The target was the FAD-binding PCMH-type domain of UDP-N-acetylenolpyruvoylglucosamine reductase from Rhodopseudomonas palustris.

Target sequence: VGGPAQALFTPADEDDLGYFLSRLPTEVPMLCIGVGSNLIVRDGGLPGVVIRLAPRGFGDTRADGEIVYAGAAALDKRVAETAAAAKLGGLEFYFGIPGTVGGALRMNAGANGRETKDALIDATAFDRSGNRRVLGNADMQFSYRHSGADPALIFTSARFRGTPA

Starting minibinder: DSEKMYRILLSFALDLFGISREEFEESEEIITSEVSVSTYTDSDGNLVVTFEKKKGGRFELIALFQSPELRKLNN

Predicted starting complex, target first:
Amino acid sequence: VGGPAQALFTPADEDDLGYFLSRLPTEVPMLCIGVGSNLIVRDGGLPGVVIRLAPRGFGDTRADGEIVYAGAAALDKRVAETAAAAKLGGLEFYFGIPGTVGGALRMNAGANGRETKDALIDATAFDRSGNRRVLGNADMQFSYRHSGADPALIFTSARFRGTPA
Amino acid sequence: DSEKMYRILLSFALDLFGISREEFEESEEIITSEVSVSTYTDSDGNLVVTFEKKKGGRFELIALFQSPELRKLNN
Repeated sequence: VGGPAQALFTPADEDDLGYFLSRLPTEVPMLCIGVGSNLIVRDGGLPGVVIRLAPRGFGDTRADGEIVYAGAAALDKRVAETAAAAKLGGLEFYFGIPGTVGGALRMNAGANGRETKDALIDATAFDRSGNRRVLGNADMQFSYRHSGADPALIFTSARFRGTPA
Repeated sequence: DSEKMYRILLSFALDLFGISREEFEESEEIITSEVSVSTYTDSDGNLVVTFEKKKGGRFELIALFQSPELRKLNN
């Protein structure tokens, strides 16, 4: 009835995440999962740490001028709703996309002829050592349903450009 | 291997949450103004240790093997 030991970490915010990563021993494997994921540990799960970015702490969205900020755990639909409430166009394609902003960054999520690369200003991420990084649109190395950004990065937020309606 | 990973993760969590090994070994439940720690065995026999900051994150360590041998090795 057993397998390797496993831990689940749910950071409260970016500072909590950065500190955790800076202290986590380098030999410990880790994996980041999104909102709503269930992990069954006893049947061959990864020995090490699973990091879950919860909506509390990583699910906020807000508009400021033509920019929509979203935490990585925010739903893509919530980005579209926030933009609409602020009378910003260009982000409607997110309304019908299931999943979170973090997933959208990884997959260049798109719908109706538009993709994440068409709207993204930049994304904030943390590397395995806990260093905060900001990746501009070109740094993401987007292609169809793909991002070339380092798979070890943990995205925590993104900024999207809207257009006045 | 599992026992070694458990020891690494436990030591790391104790340090991260400010709990001494002595405090941890004296009780299956620790509650302070800032941190709570609980240890229990689930219905499948796994040892579960949960650390939670009252104004912060949560860390749940699951040792998928539970035995008297594992408990002794944690000392």

All structures and binding changes here came from a model's predictions for each variant, and none was measured.

Trial 1 was R58Y+F65M. Binder Arg58, in strand 4, made a backbone-to-backbone hydrogen bond with target Thr10, while Phe65, in a binder loop, lay against target Gly2 and Gly3. Predicted binding was essentially unchanged, so the starting design remained the incumbent, the best design so far. Tyr58 kept the hydrogen bond, which needs no particular side chain, and Met65 made no lasting contact. The ring's contact with the glycines was probably worth little.

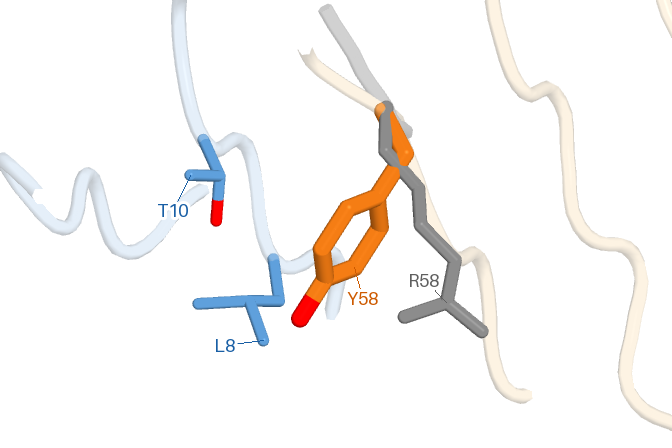
R58Y beside target Leu8 and Thr10, with the old side chain in gray, the new one in orange and target residues in blue. These views use one predicted model apiece and draw its polar contacts as dashes; the discussion ignores those that don't recur across predictions.

Trial 2, S2D, changed a serine near the start of binder helix 1 that hydrogen-bonded to the backbone of target Gly3. It was expected neither to help nor to hurt, and was not kept. Asp2 rested against target Pro4 instead, and binder Phe65 lost touch with target Gly2. This edge of the interface seemed able to rearrange at little cost.

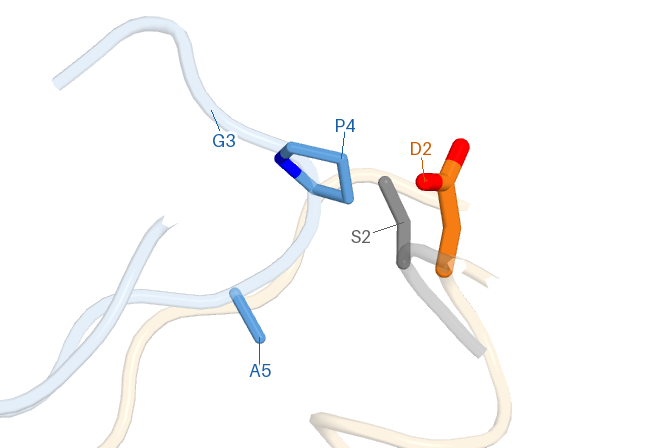
S2D with target Gly3, Pro4 and Ala5.

Trial 3 combined L16F+R58F+E60K. Leu16, in binder helix 1, sat against target Tyr19 and Phe20, and the backbones of binder Arg58 and Glu60 paired with target Thr10 and Leu8. The model put the variant about level with the incumbent, which stayed. All three new residues retained those partners, although binder Gly57 lost its backbone hydrogen bond to target Asp16 and binder Phe65 left target Gly2. Even a charge reversal left the strand pairing intact, suggesting that positions 58 and 60 worked mainly through their backbones.

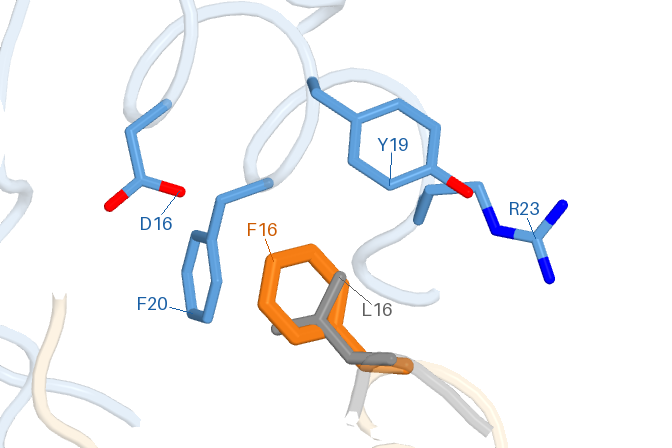
L16F among target Asp16, Tyr19, Phe20 and Arg23.

Trial 4 was F12Y+L16K, both in helix 1. Binder Phe12 nestled among target Phe20, Arg23, Leu24 and Pro25, and binder Leu16 covered target Tyr19 and Phe20. The result was a large predicted loss, and the pair was dropped. The model could not place the binder reliably, leaving no new contacts to read. Adding a hydroxyl and a charge to a largely hydrophobic face was a plausible cause, but this trial could not separate them.

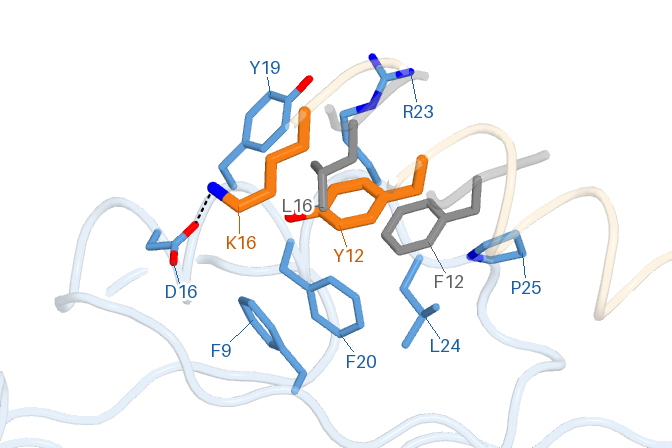
F12Y+L16K with target Phe9, Tyr19, Phe20, Arg23, Leu24 and Pro25.

Trial 5 paired F17Y+I62T. Phe17, in binder helix 1, had no consistent target contact, and Ile62, in binder strand 4, shared a backbone hydrogen bond with target Gln6. The pair was predicted to improve binding, and the variant became the incumbent. Tyr17 grazed target Phe9, and Thr62 kept the backbone bond. Target Asp16 also changed partners, losing its hydrogen bond from binder Gly57 and gaining a salt bridge with binder Lys53. That bridge may have contributed, and threonine generally suits a strand, but neither mutation was tested alone.

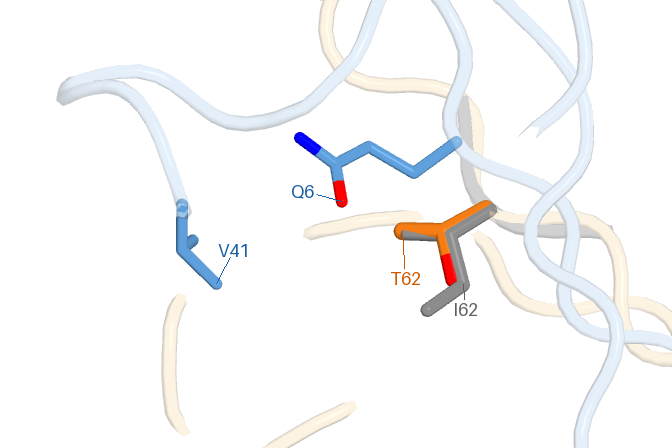
I62T near target Gln6 and Val41.

Trial 6 introduced M5Q+L9I+K55Q. Binder Met5 and Leu9 both leaned on target Val28 from helix 1, while the binder's loop residue Lys55 brushed target Ala12. By the model, this variant was less likely to bind, and it was set aside. Gln5 met target Pro47 and hydrogen-bonded to the backbone of target Gly48. Ile9 touched target Val28 and Gly48, Gln55 skimmed target Ala12 and Arg56, and binder Phe59 reached target Leu8. These additions may not have repaid the loss of methionine's hydrophobic contact with Val28, though any of the three mutations could have been responsible.

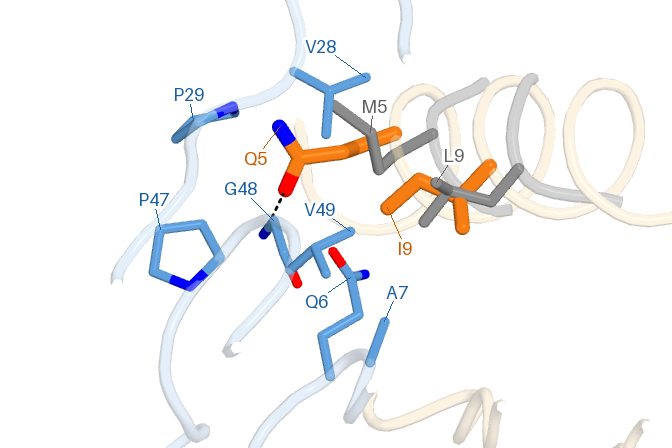
M5Q+L9I with target residues including Val28, Pro47, Gly48 and Val49.

Trial 7 was F12W+S67D. Binder Phe12 occupied the patch formed by target Phe20, Arg23, Leu24 and Pro25, whereas Ser67, in a binder loop, had no regular partner on the target. The mutations were expected to hurt badly and were discarded. Trp12 touched the same patch and added a hydrogen bond to the Arg23 backbone, while Asp67 stayed out of contact. However, binder Ile8 came off target Pro25, and binder Leu64 off target Gln6. The bulkier indole may have nudged the binder out of its seat, although an effect of Asp67 could not be excluded.

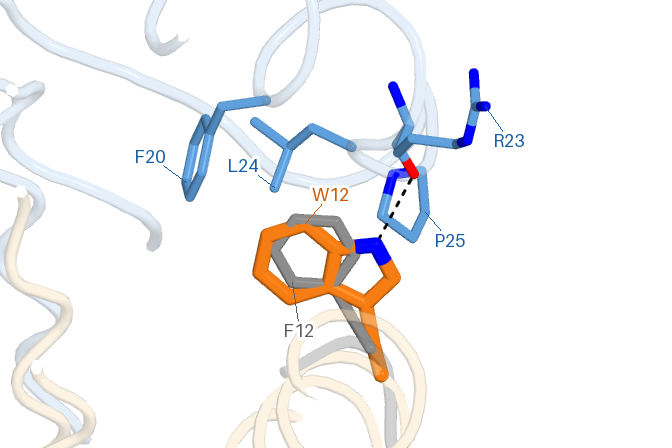
F12W against target Phe20, Arg23, Leu24 and Pro25.

Trial 8 tested R58Q alone, at the binder position whose backbone bonded to target Thr10. No real change in binding was predicted, and the incumbent kept its arginine. Gln58 made the same bond, as tyrosine and phenylalanine had, strengthening the case that the side chain here mattered little.

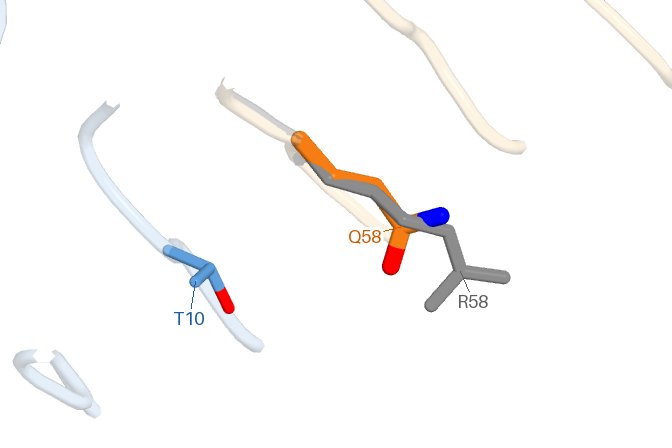
R58Q next to target Thr10.

Trial 9 brought K4R+L16I+E69D. Binder Lys4 in helix 1 and Glu69 in a loop had no persistent target contacts, while binder Leu16 now lay against target Tyr19, Phe20 and Arg23. This was a predicted gain, and all three mutations were carried forward. Arg4 formed a salt bridge with target Glu27, Ile16 kept leucine's partners, and Asp69 remained unengaged. The bridge was the most visible explanation, since arginine's long reach and flat guanidinium suit a carboxylate, but the trial did not isolate it.

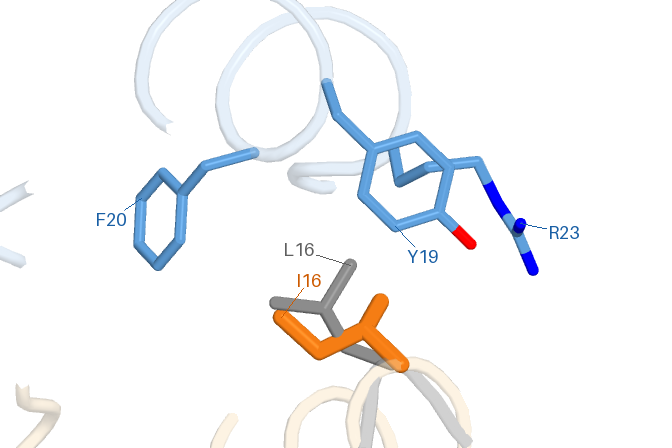
L16I with target Tyr19, Phe20 and Arg23.

Trial 10 applied F12Y by itself, adding a hydroxyl to the binder ring that sat among target Phe20, Arg23, Leu24 and Pro25. It was predicted to impair binding severely, so Phe12 stayed. Tyr12 retained those neighbors and hydrogen-bonded to the Phe20 backbone. Most likely the new bond did not compensate for taking the hydroxyl out of water and fitting it into a snug site. F12Y might therefore have been enough to explain trial 4, leaving the effect of L16K unknown.

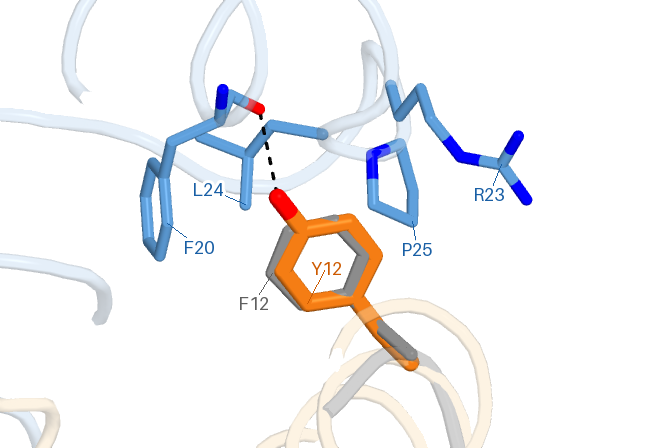
F12Y among target Phe20, Arg23, Leu24 and Pro25.

Trial 11, F12H, put a smaller ring in place of the same phenylalanine on the patch around target Phe20 and Leu24. The model found this variant far less likely to bind, and the incumbent stood. His12 reached all of phenylalanine's partners and hydrogen-bonded to the backbone of target Arg23, while binder Phe59 lost contact with target Val49. Extra bulk could not explain this result. Histidine, tyrosine and tryptophan all carry a polar group, so the simplest common reading was that the site preferred a fully nonpolar ring.

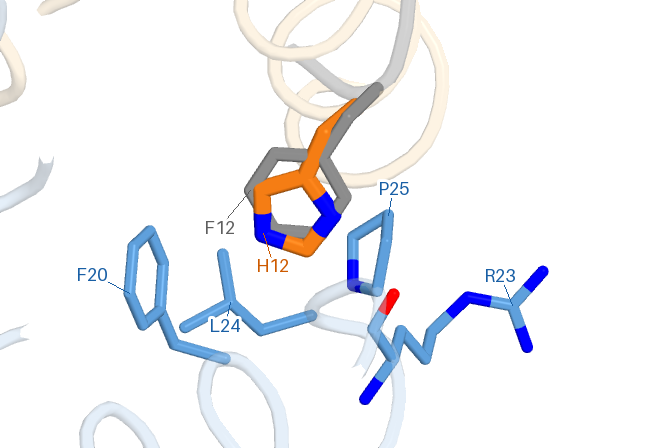
F12H beside target Phe20, Arg23, Leu24 and Pro25.

Trial 12 was L61S, in binder strand 4, where the leucine made only glancing contact with target Gln6 and Ala7. A large predicted loss followed, and the mutation was rejected. Ser61 just reached target Phe9. Elsewhere, binder Met5 gained target Pro29 and binder Leu9 gained target Gly48, but binder Phe59 lost target Val49. Leucine's faint direct contacts hardly explained the size of the loss. It may instead have braced the binder's own hydrophobic core, holding helix and strand in position.

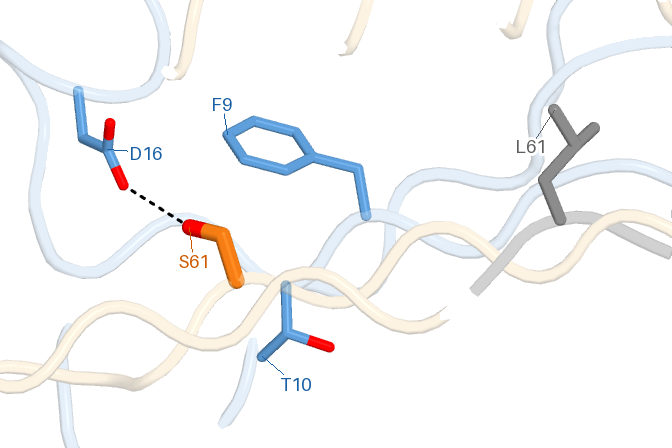
L61S, with the old binder laid onto the new pose, near target Phe9, Thr10 and Asp16.

Trial 13, R4D, reversed the charge of the binder residue that formed a salt bridge with target Glu27. The mutation was expected to hurt, and Arg4 was retained. Asp4 lay against target Gly2 and Gly3, and the bridge was gone. This supported a useful role for arginine, although repulsion between aspartate and Glu27 could also have contributed.

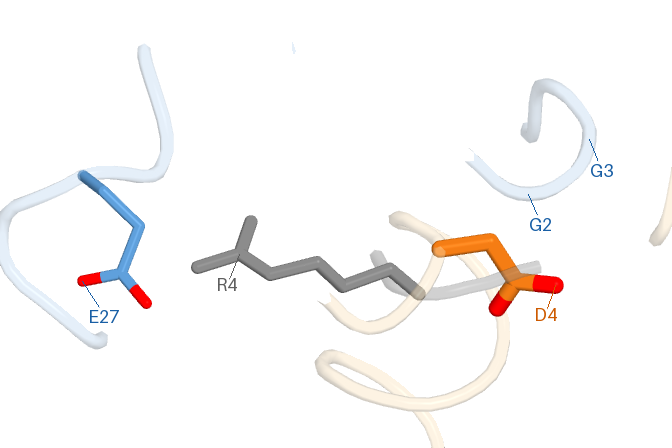
R4D with target Gly2, Gly3 and Glu27.

Trial 14 was S33P, at a binder loop position with no sustained target contact. The variant was more likely to bind, by the model, and took over as the incumbent. Pro33 did not engage the target either, though binder Phe59 gained contact with target Leu8. That contact had also appeared in trial 6, so it was no clear explanation. Proline restricts the backbone and may have steadied the binder's fold from a distance.

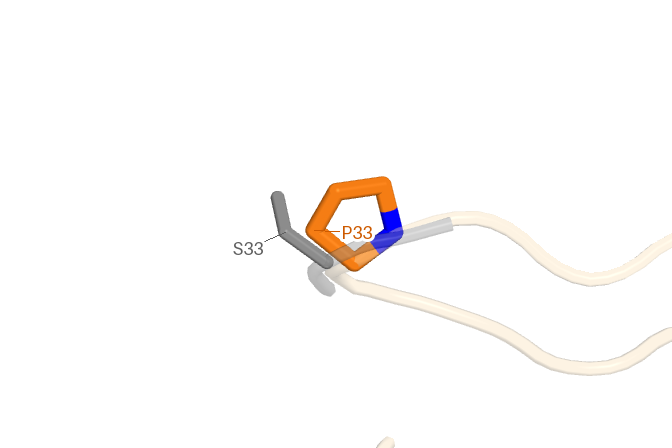
S33P, with no target residue close enough to be drawn.

Trial 15 combined F12Y+G57D+Q66M. Binder Phe12 sat among target Phe20, Arg23, Leu24 and Pro25. Gly57, in binder strand 4, lightly touched target Thr10, Pro11, Ala12 and Asp16, and the binder's loop residue Gln66 had no stable contact. The set was predicted to impair binding greatly and was not adopted. No dependable bound arrangement emerged. Given trial 10, F12Y was an obvious suspect, though that did not clear the other two.

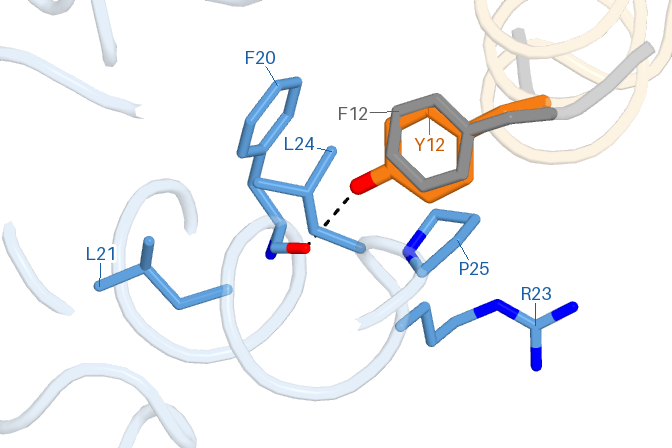
F12Y with target Phe20, Leu21, Arg23, Leu24 and Pro25.

Trial 16, E28S, removed a charge from a binder loop position that had no lasting target contact. Predicted binding stayed about the same, as did the incumbent. Ser28 also found no partner, and a new contact between binder Ile8 and target Glu27 apparently added little.

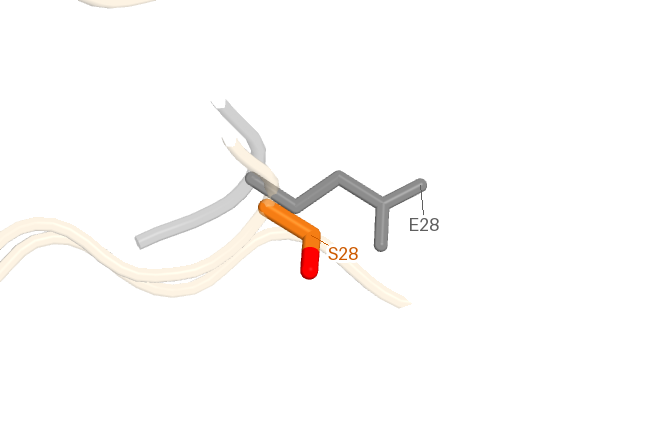
E28S, with no target residue near enough to show.

Trial 17 tested G57D alone, at the binder glycine that skirted target Thr10, Pro11, Ala12 and Asp16. The predicted loss was large, and glycine stayed. Asp57 held no consistent contact. Binder Ile8 picked up target Glu27, but binder Leu9 lost target Val49, and binder Phe59 lost target Leu8 and Val49. There may have been no room for a side chain, especially an acidic one near target Asp16, or the backbone may have needed glycine's flexibility. Either could have disturbed the neighboring hydrophobic contacts.

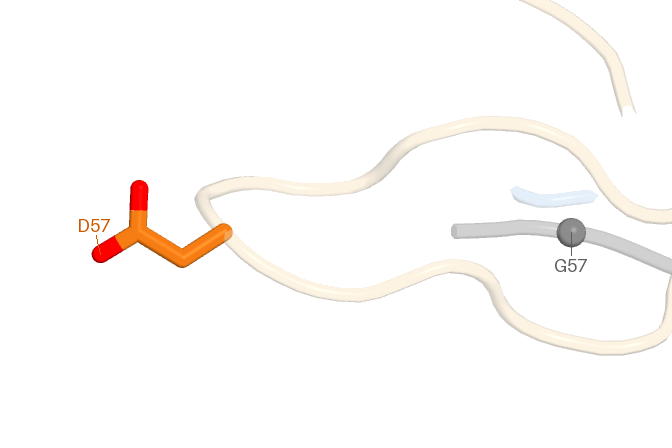
G57D, with the old binder laid onto the new pose and no target residue close enough to be drawn.

Trial 18 was M5F+I16V+E60Q. Binder Met5 touched target Val28, binder Ile16 rested on target Tyr19, Phe20 and Arg23, and binder Glu60 paired with the backbone of target Leu8. By the model, the variant was much less likely to bind, and it was dropped. Its placement was too uncertain to assign contacts. A rigid ring might have crowded position 5, or valine might have underfilled position 16, but the mutations' effects could not be separated.

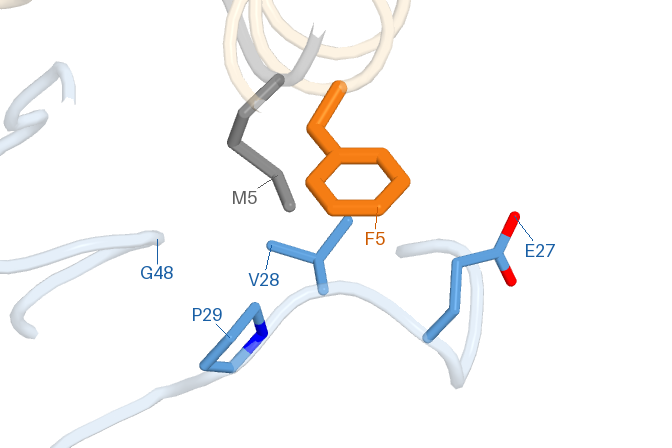
M5F near target Glu27, Val28, Pro29 and Gly48.

Trial 19 introduced M5L+L9F+E60D. Binder Met5 and Leu9 shared target Val28, Leu9 also reached target Val49, and binder Glu60 made its backbone bond to target Leu8. The combination was expected to hurt greatly, and the incumbent remained. The model settled on no trustworthy complex, so contacts offered no explanation. Phenylalanine may have been too large for position 9, and aspartate is generally poor in strands, but neither these mutations nor M5L was tried alone.

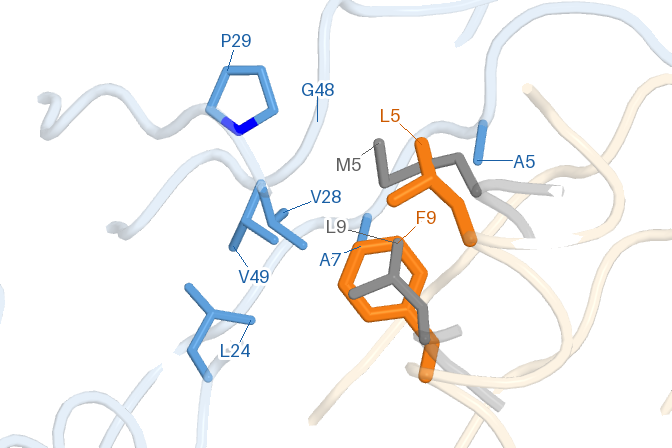
M5L+L9F with target residues including Ala7, Leu24, Val28 and Val49.

The best design overall was the incumbent from trial 14, carrying K4R+L16I+F17Y+S33P+I62T+E69D. By the model, it was far more likely to bind than the starting design, and its interface was predicted with confidence.

Final sequence: DSERMYRILLSFALDIYGISREEFEESEEIITPEVSVSTYTDSDGNLVVTFEKKKGGRFELTALFQSPDLRKLNN

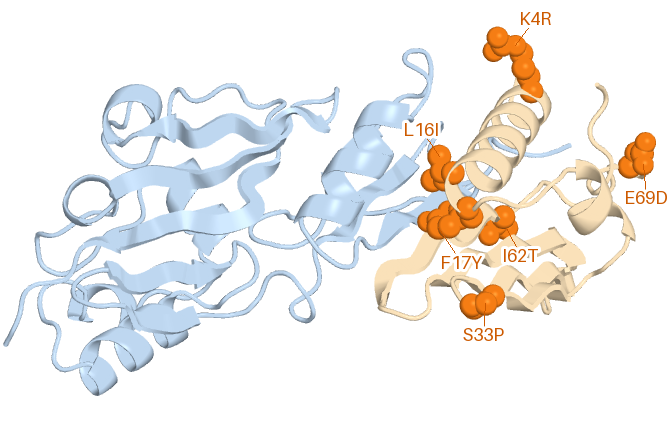
The whole final complex, with the target in pale blue, the binder in pale orange and side chains that differ from the start as orange spheres.

For this target, the predictions favored a hydrophobic helix face beside a strand that paired with the target's backbone. On the helix, they favored phenylalanine at binder position 12, against target Phe20, Arg23, Leu24 and Pro25. Nonpolar side chains surrounded it: binder Met5 and Leu9 on target Val28, binder Ile8 on target Pro25, and isoleucine, leucine or phenylalanine at binder position 16 on target Tyr19 and Phe20. On the strand, binder positions 58, 60 and 62 bonded to target Thr10, Leu8 and Gln6 through the backbone, with position 58 especially tolerant of substitution. Binder Phe59 supplied an aromatic ring against target Ala7, Leu8, Phe9, Phe20 and Val49.

Around that center, the model favored complementary charges, with binder Arg4 near target Glu27, binder Asp15 at target Arg23 and binder Lys53 at target Asp16. Only position 4 among these was mutated, and its bridge was not among the final design's firm contacts. Proline at binder position 33 was also predicted to help, despite lying away from the target.

The predictions argued against rings with polar groups at position 12, even when they gained a hydrogen bond, and against aspartate at position 4. They also favored keeping Gly57 and Leu61, where aspartate and serine respectively were costly although the originals scarcely met the target. Met5 and Leu9 looked safest left alone, with the caveat that they were changed only alongside other mutations.